The surface covered by the binder was a patchwork of helices and loops, with some strand at its edge, on an NmrA-like domain-containing protein from a fungus of the sordariomyceta. It mixed aromatic and aliphatic side chains with charged groups and exposed backbone. The binder was a minibinder of 76 residues. All structures and binding outcomes described here came from computation, and none was measured.

Target sequence: MAIQKVAVVGASGTLGTKVVEALLSAGFDVTAITRNESTATFPEKVTVKKVDITSVDSVKEAITGQHAVVSAAATAAAGNQKVIIDAVIAAKVPRFIPSEFGISSREYRDTKIGGLLAPKIRNTDYLIELAKQHDWFSWTGVSNGLFLDWSIRSGRSFVNLKDHKGTIVDSGNEPYSTSTLGFIGQAVAAVLKKPDDTANKYLDIAGVVTTQNEVLRVAEKVTGAKFEISHVSGAELEKIGDEKLARHDYSAFGEYIQQFLFADGAGHALKPEKSANVLLGLKQENLEELIKSIADEL

Starting binder sequence: MSFFFSFASDKTKEIDKLVAELVKEVEELALEKGREDVLDEGKALAAENLEQGSFESLEEVEKVFEELLKAIEKEN

Co-folded model of the target and the binder:
Amino acid sequence: MAIQKVAVVGASGTLGTKVVEALLSAGFDVTAITRNESTATFPEKVTVKKVDITSVDSVKEAITGQHAVVSAAATAAAGNQKVIIDAVIAAKVPRFIPSEFGISSREYRDTKIGGLLAPKIRNTDYLIELAKQHDWFSWTGVSNGLFLDWSIRSGRSFVNLKDHKGTIVDSGNEPYSTSTLGFIGQAVAAVLKKPDDTANKYLDIAGVVTTQNEVLRVAEKVTGAKFEISHVSGAELEKIGDEKLARHDYSAFGEYIQQFLFADGAGHALKPEKSANVLLGLKQENLEELIKSIADEL
Amino acid sequence: MSFFFSFASDKTKEIDKLVAELVKEVEELALEKGREDVLDEGKALAAENLEQGSFESLEEVEKVFEELLKAIEKEN
């Protein structure tokens, strides 16, 4: 089946903007699905449909006739992801890409992170069941590791390019996966260009597989500055996270995600044999060029 | 405080602070109303915002959490 008409939920968000751009560049007919009260604007080629995101019938009406729906939102507004999924089924849209993006739900469902992101896991389990029930329906999940450019720009990173600071977990040599928002958008477009090859699969991609030490070395090279480095152990992170969780402080996610990615022996970096980069025709990003680009904006 | 998030801008810190406050409000109301079924939604919002930046403005946060609070207050 050929996919041409694509609706994007969360189209004005940080990731959604890059998904829309990549879909347009790939030649798709893009519809942005926004909340009724949204004031977001889009390129002239993008059709905009406003919905009550809490209503299956409202979302169904907006997406009827679409060949695919992509959800680029992971909030409670898109935490109505079951509402969106039910609308996709009711409208008989044949392909859905859920709001997975980030670290792989396959990697974290049996960890403390899984307890914090349970709805995301349940929504993917629901899609698996729907695909068994409806032979015309398929889904594709995408994991991409950390959002490289977004995390640095937002200050939700171990590296601060502006103030020349960094924090290393354990040795700083544990491999981890990271991708730019643009790379993720390209991956979504590539998935929809290969609908038969990507049906009912959870695909792992990475723009770069690197280490904290490599990122910091590149950051020092690119900025010409020596960075002030702080250290924390994976054990300290676990203890702090556990204490936070016992108090119902869900910022514990910050400690657990650092332990998951950076602690010595974590083992979650995307291995070449598990990577969907080749299937999707995605080329590895250049870390030095990316860090320089981000640093030049600061 | 998480080491991972100490470098955030003032705007991002304001968003994260408001999310944390509203998640606590959601939990308190959900427990008061016996709606433990929605506790996972608040946790996930807080965690996903830290991972991916789910919100771009304070207005967006307020709207999303207003909807969640209203959903908790519905009764059968």

The binder met this surface mainly through an N-terminal loop and its first two helices. Each mutant carried one substitution in the binder and was compared with the template, meaning the best design up to that point.

F4→I, in the N-terminal loop, was predicted to weaken binding. The phenylalanine had packed against target R156, S157 and Q258 and formed a backbone hydrogen bond with S157. Isoleucine kept S157 and Q258 and reached target F158 and T167, but gave up R156 and the backbone pairing. A smaller, branched side chain may have held the loop less well than a flat ring. The starting design remained the template.

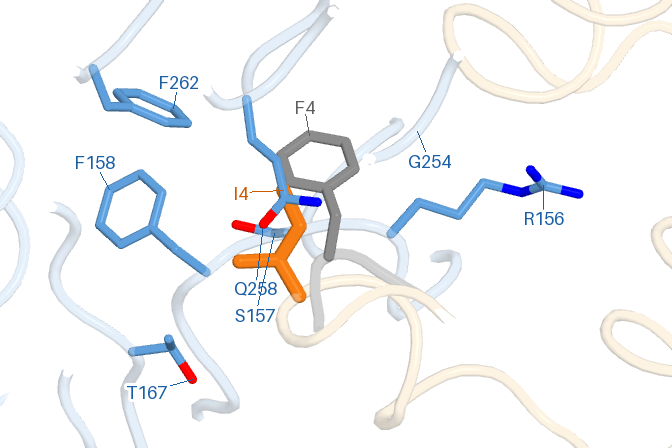
F4→I near target R156, S157 and Q258, with the old side chain in gray, the new one in orange and target residues in blue. These views use one predicted model apiece and draw its polar contacts as dashes; the text follows the consensus of the predictions, so the two can differ.

With A46→V, in helix 2, predicted affinity rose. Alanine had made no consistent contact with the target, whereas valine packed against target Y250. Binder K24 also gained a hydrogen bond to the backbone of target R247. The added methyl groups probably filled spare room beside the tyrosine ring. This mutant became the template.

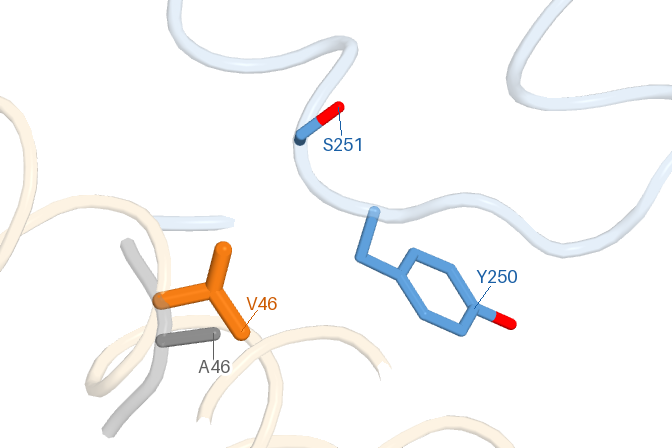
A46→V with target Y250 and S251.

The mutant N49→A, also in helix 2, ranked lower and was dropped. Both asparagine and alanine made a backbone hydrogen bond to target R156, so the contacts did not explain the difference.

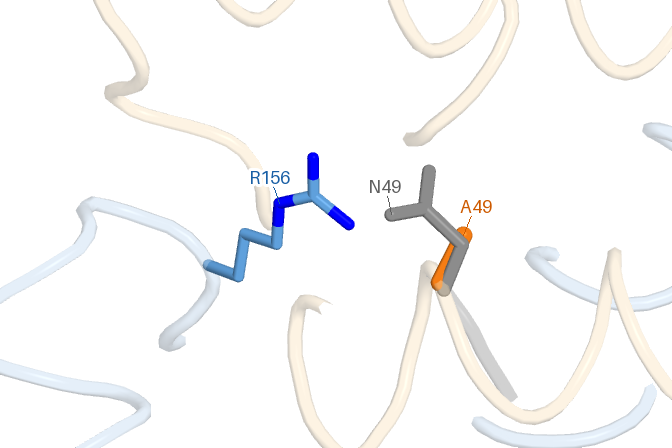
N49→A beside target R156.

D40→W was predicted to destabilize the complex. The aspartate, in helix 2, had formed a salt bridge with target R122. Tryptophan lay against target G115 and A118 instead, and binder K24 lost its packing on target H248. A large ring on those small residues apparently did not make up for the charge pair, and the template kept D40.

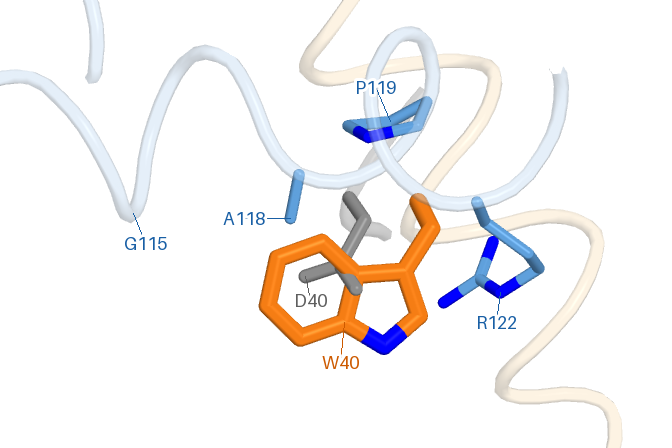
D40→W among target G115, A118, P119 and R122.

E48→I left predicted affinity about where it was. This helix 2 glutamate had touched target A74 and hydrogen bonded to target T75. Isoleucine packed on target L117 and F253, and the binder shifted its pose. Binder S9 and T12 gained hydrogen bonds to target S154, while binder F4, F5 and K24 lost contacts. The gains and losses seemed to cancel, and the substitution was not kept.

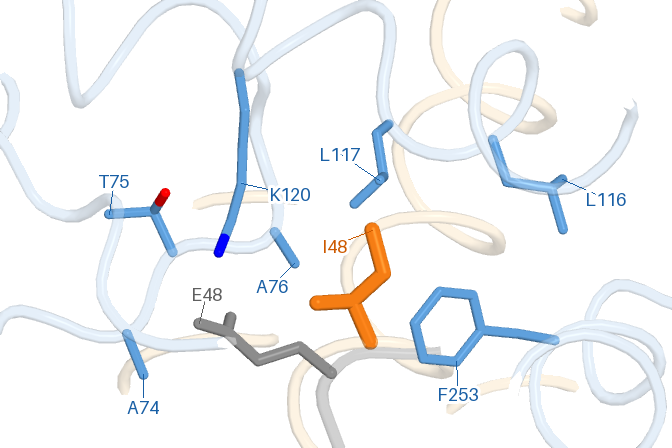
E48→I with target A74, T75, L117 and F253.

Back in the N-terminal loop, A8→I ranked level with the template. Alanine's backbone hydrogen bond with target G155 gave way to packing on G155 and R156. Elsewhere, new contacts included a salt bridge from binder K63 to target E37, but the K24 hydrogen bond disappeared. This looked like another even exchange, and A8 stayed.

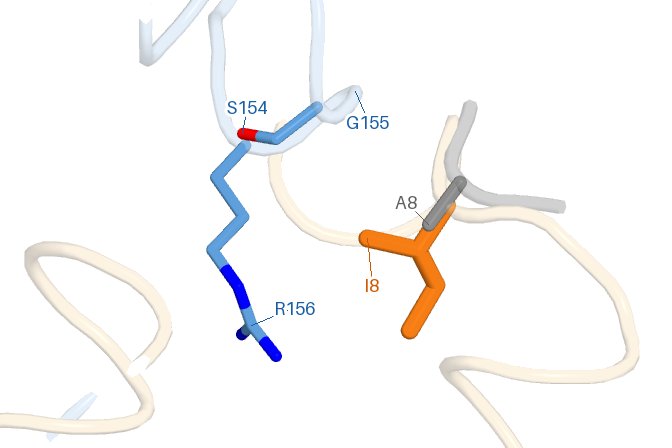
A8→I next to target S154, G155 and R156.

N49→Q made no appreciable difference to predicted binding and was set aside. The backbone hydrogen bond to target R156 persisted, and binder L50 and Q52 added backbone bonds to target R156 and W150, respectively. Since glutamine was tolerated where alanine was not, an amide or simply a longer side chain may have mattered here.

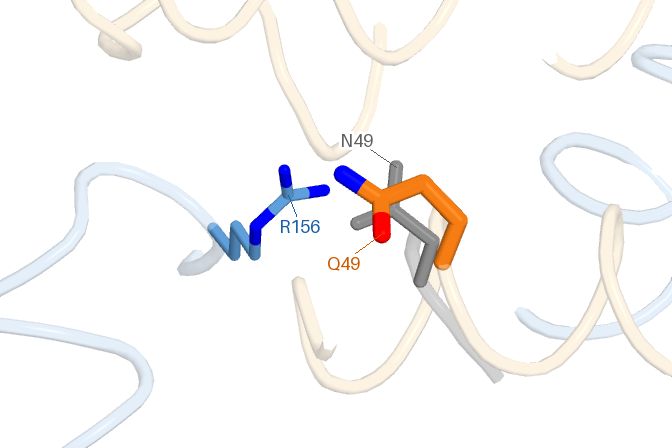
N49→Q beside target R156.

For Q52→F, in helix 2, the ranking was essentially unchanged. Glutamine had hydrogen bonded to the backbone of target F101 and packed on target F147. Phenylalanine kept that packing and lost the F101 bond, while its backbone bonded to target W150. Either side chain seemed able to cover F147, and the template retained Q52.

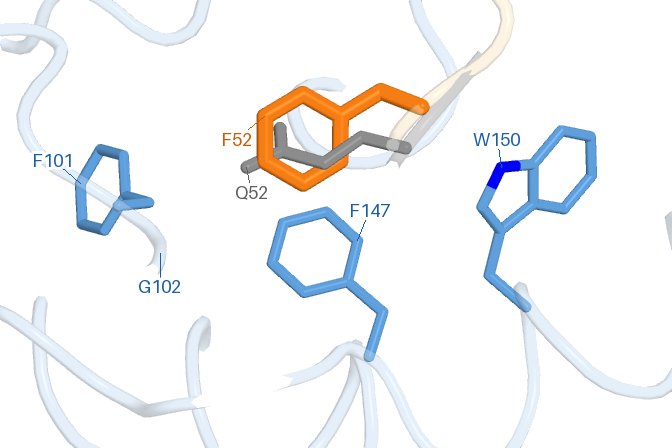
Q52→F with target F101, F147 and W150.

Predicted affinity fell sharply with E27→L, in helix 1. The glutamate had both packed against and hydrogen bonded to target H248 and Y250. Leucine kept only the packing on Y250. Histidine and tyrosine can donate hydrogen bonds to a carboxylate, and losing that pairing probably explained the drop. The mutant was discarded.

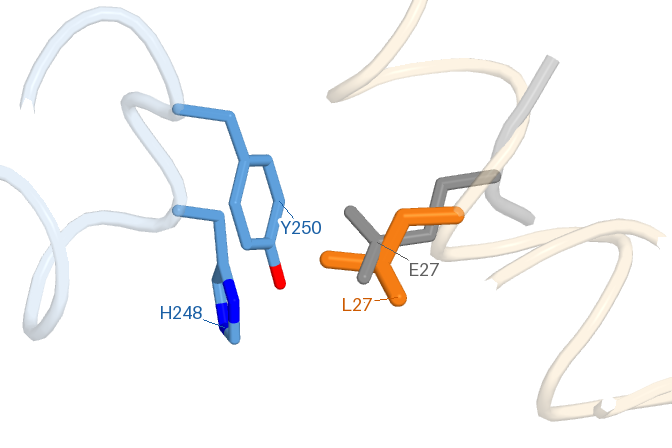
E27→L facing target H248 and Y250.

E51→F, in helix 2, was predicted to strengthen binding. The glutamate had only grazed target G102, I103, G145 and W150. Phenylalanine packed against target L146, F253 and I257, a hydrophobic cluster that likely suited a ring better than a charge. Binder E48 also gained a salt bridge with target K120, and binder D40 gained packing on target P119. This mutant, carrying V46 and F51, became the template.

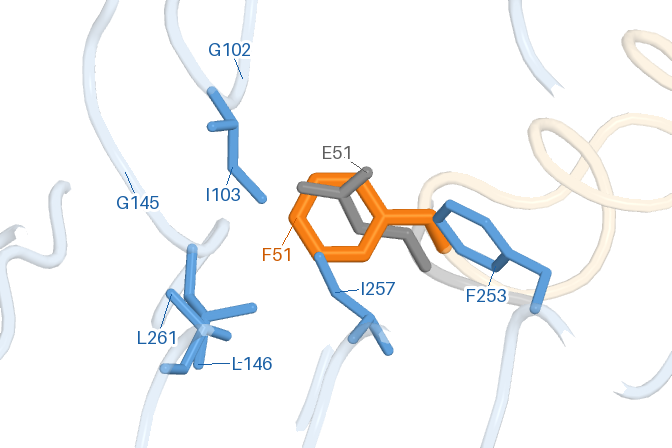
E51→F with target L146, F253 and I257.

The mutant E41→L ranked far lower and was not kept. The helix 2 glutamate had packed on target A78 and P119, and leucine packed on A77 and P119. That small change did little to explain so large a loss. More distant effects may have contributed, since binder F4 lost target R156 and binder K24 lost target R247 and H248, although binder Q52 gained hydrogen bonds.

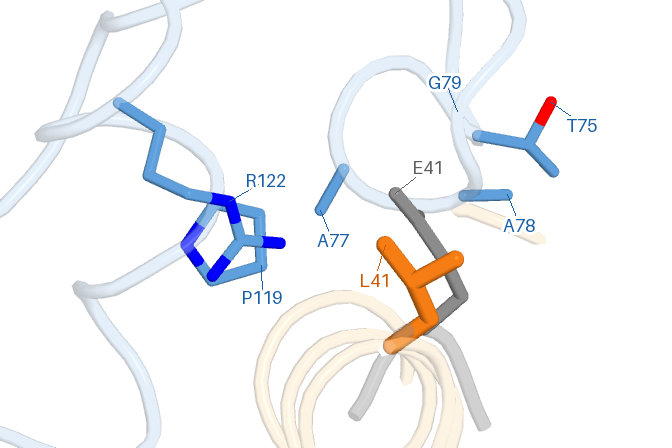
E41→L near target A77, A78 and P119.

A47→V was predicted to destabilize the complex severely. Alanine, in helix 2, had fitted against target L117 and F253, whereas valine touched L116 instead. The salt bridge from binder E48 to target K120 vanished, as did the packing of binder D40 on target P119. Unlike neighboring position 46, this site seemed to have no room for extra methyl groups. The template kept A47.

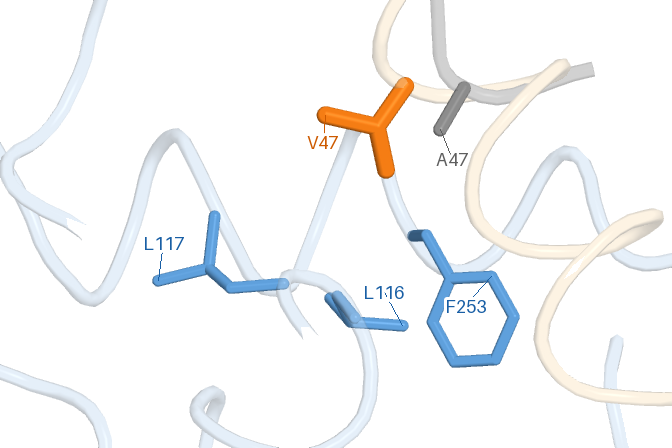
A47→V among target L116, L117 and F253.

Reversing a charge in helix 2 with K43→E greatly weakened predicted binding. Lysine had packed on target L116 and Y250, while glutamate touched Y250 and F253. Binder E27 lost its packing on target H248, and the E48 salt bridge was lost as well. Lysine's long hydrocarbon stem may have suited this site better, and a new negative charge near binder D40 and E27 may have been unfavorable. K43 stayed.

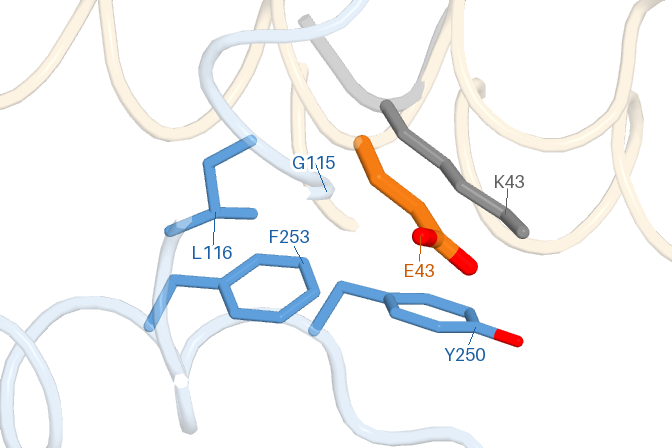
K43→E with target L116, Y250 and F253.

L50→V, in helix 2, ranked much lower than the template. Leucine had packed on target S251 and F253 and made a backbone hydrogen bond to target R156. Valine lost these contacts and merely brushed target W150, R156 and G254. It was probably too short to reach the same surface, and its branching near the backbone is less suited to a helix. It was not carried forward.

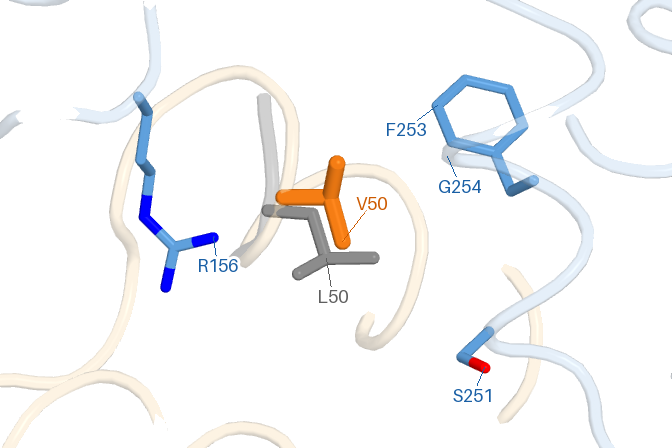
L50→V with target R156, S251, F253 and G254.

The best design overall combined A46→V and E51→F. It ranked far higher than the starting design, and its interface was predicted with confidence.

Final binder sequence: MSFFFSFASDKTKEIDKLVAELVKEVEELALEKGREDVLDEGKALVAENLFQGSFESLEEVEKVFEELLKAIEKEN

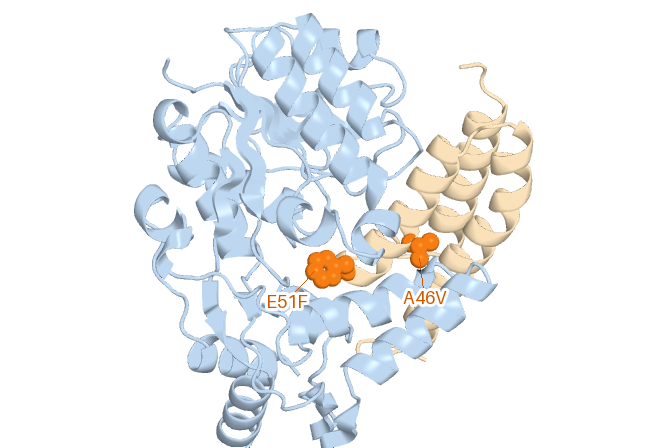
The final complex, with the target in pale blue, the binder in pale orange and the side chains that differ from the start as orange spheres.

Taken together, the predictions favored a closely fitted hydrophobic face on binder helix 2. That meant valine at 46 against target Y250, an aromatic ring at 51 against target L146, F253 and I257, a small alanine at 47, and the reach of leucine at 50. In the N-terminal loop, they preferred phenylalanine to isoleucine at 4, alongside target R156 and S157.

Around that face, the predictions favored keeping polar side chains: binder E27 for target H248 and Y250, binder D40 for target R122, lysine at 43, glutamate at 41 and an amide at 49. Positions 8, 48 and 52 accepted the hydrophobic replacements tried, without predicted benefit. The changes to avoid were crowding position 47, shortening 49 or 50, reversing the charge at 43, and trading the acids at 27, 40 or 41 for hydrophobic bulk. Added hydrophobic bulk raised predicted affinity only where it replaced a side chain that had made little contact and found nonpolar target surface to rest on.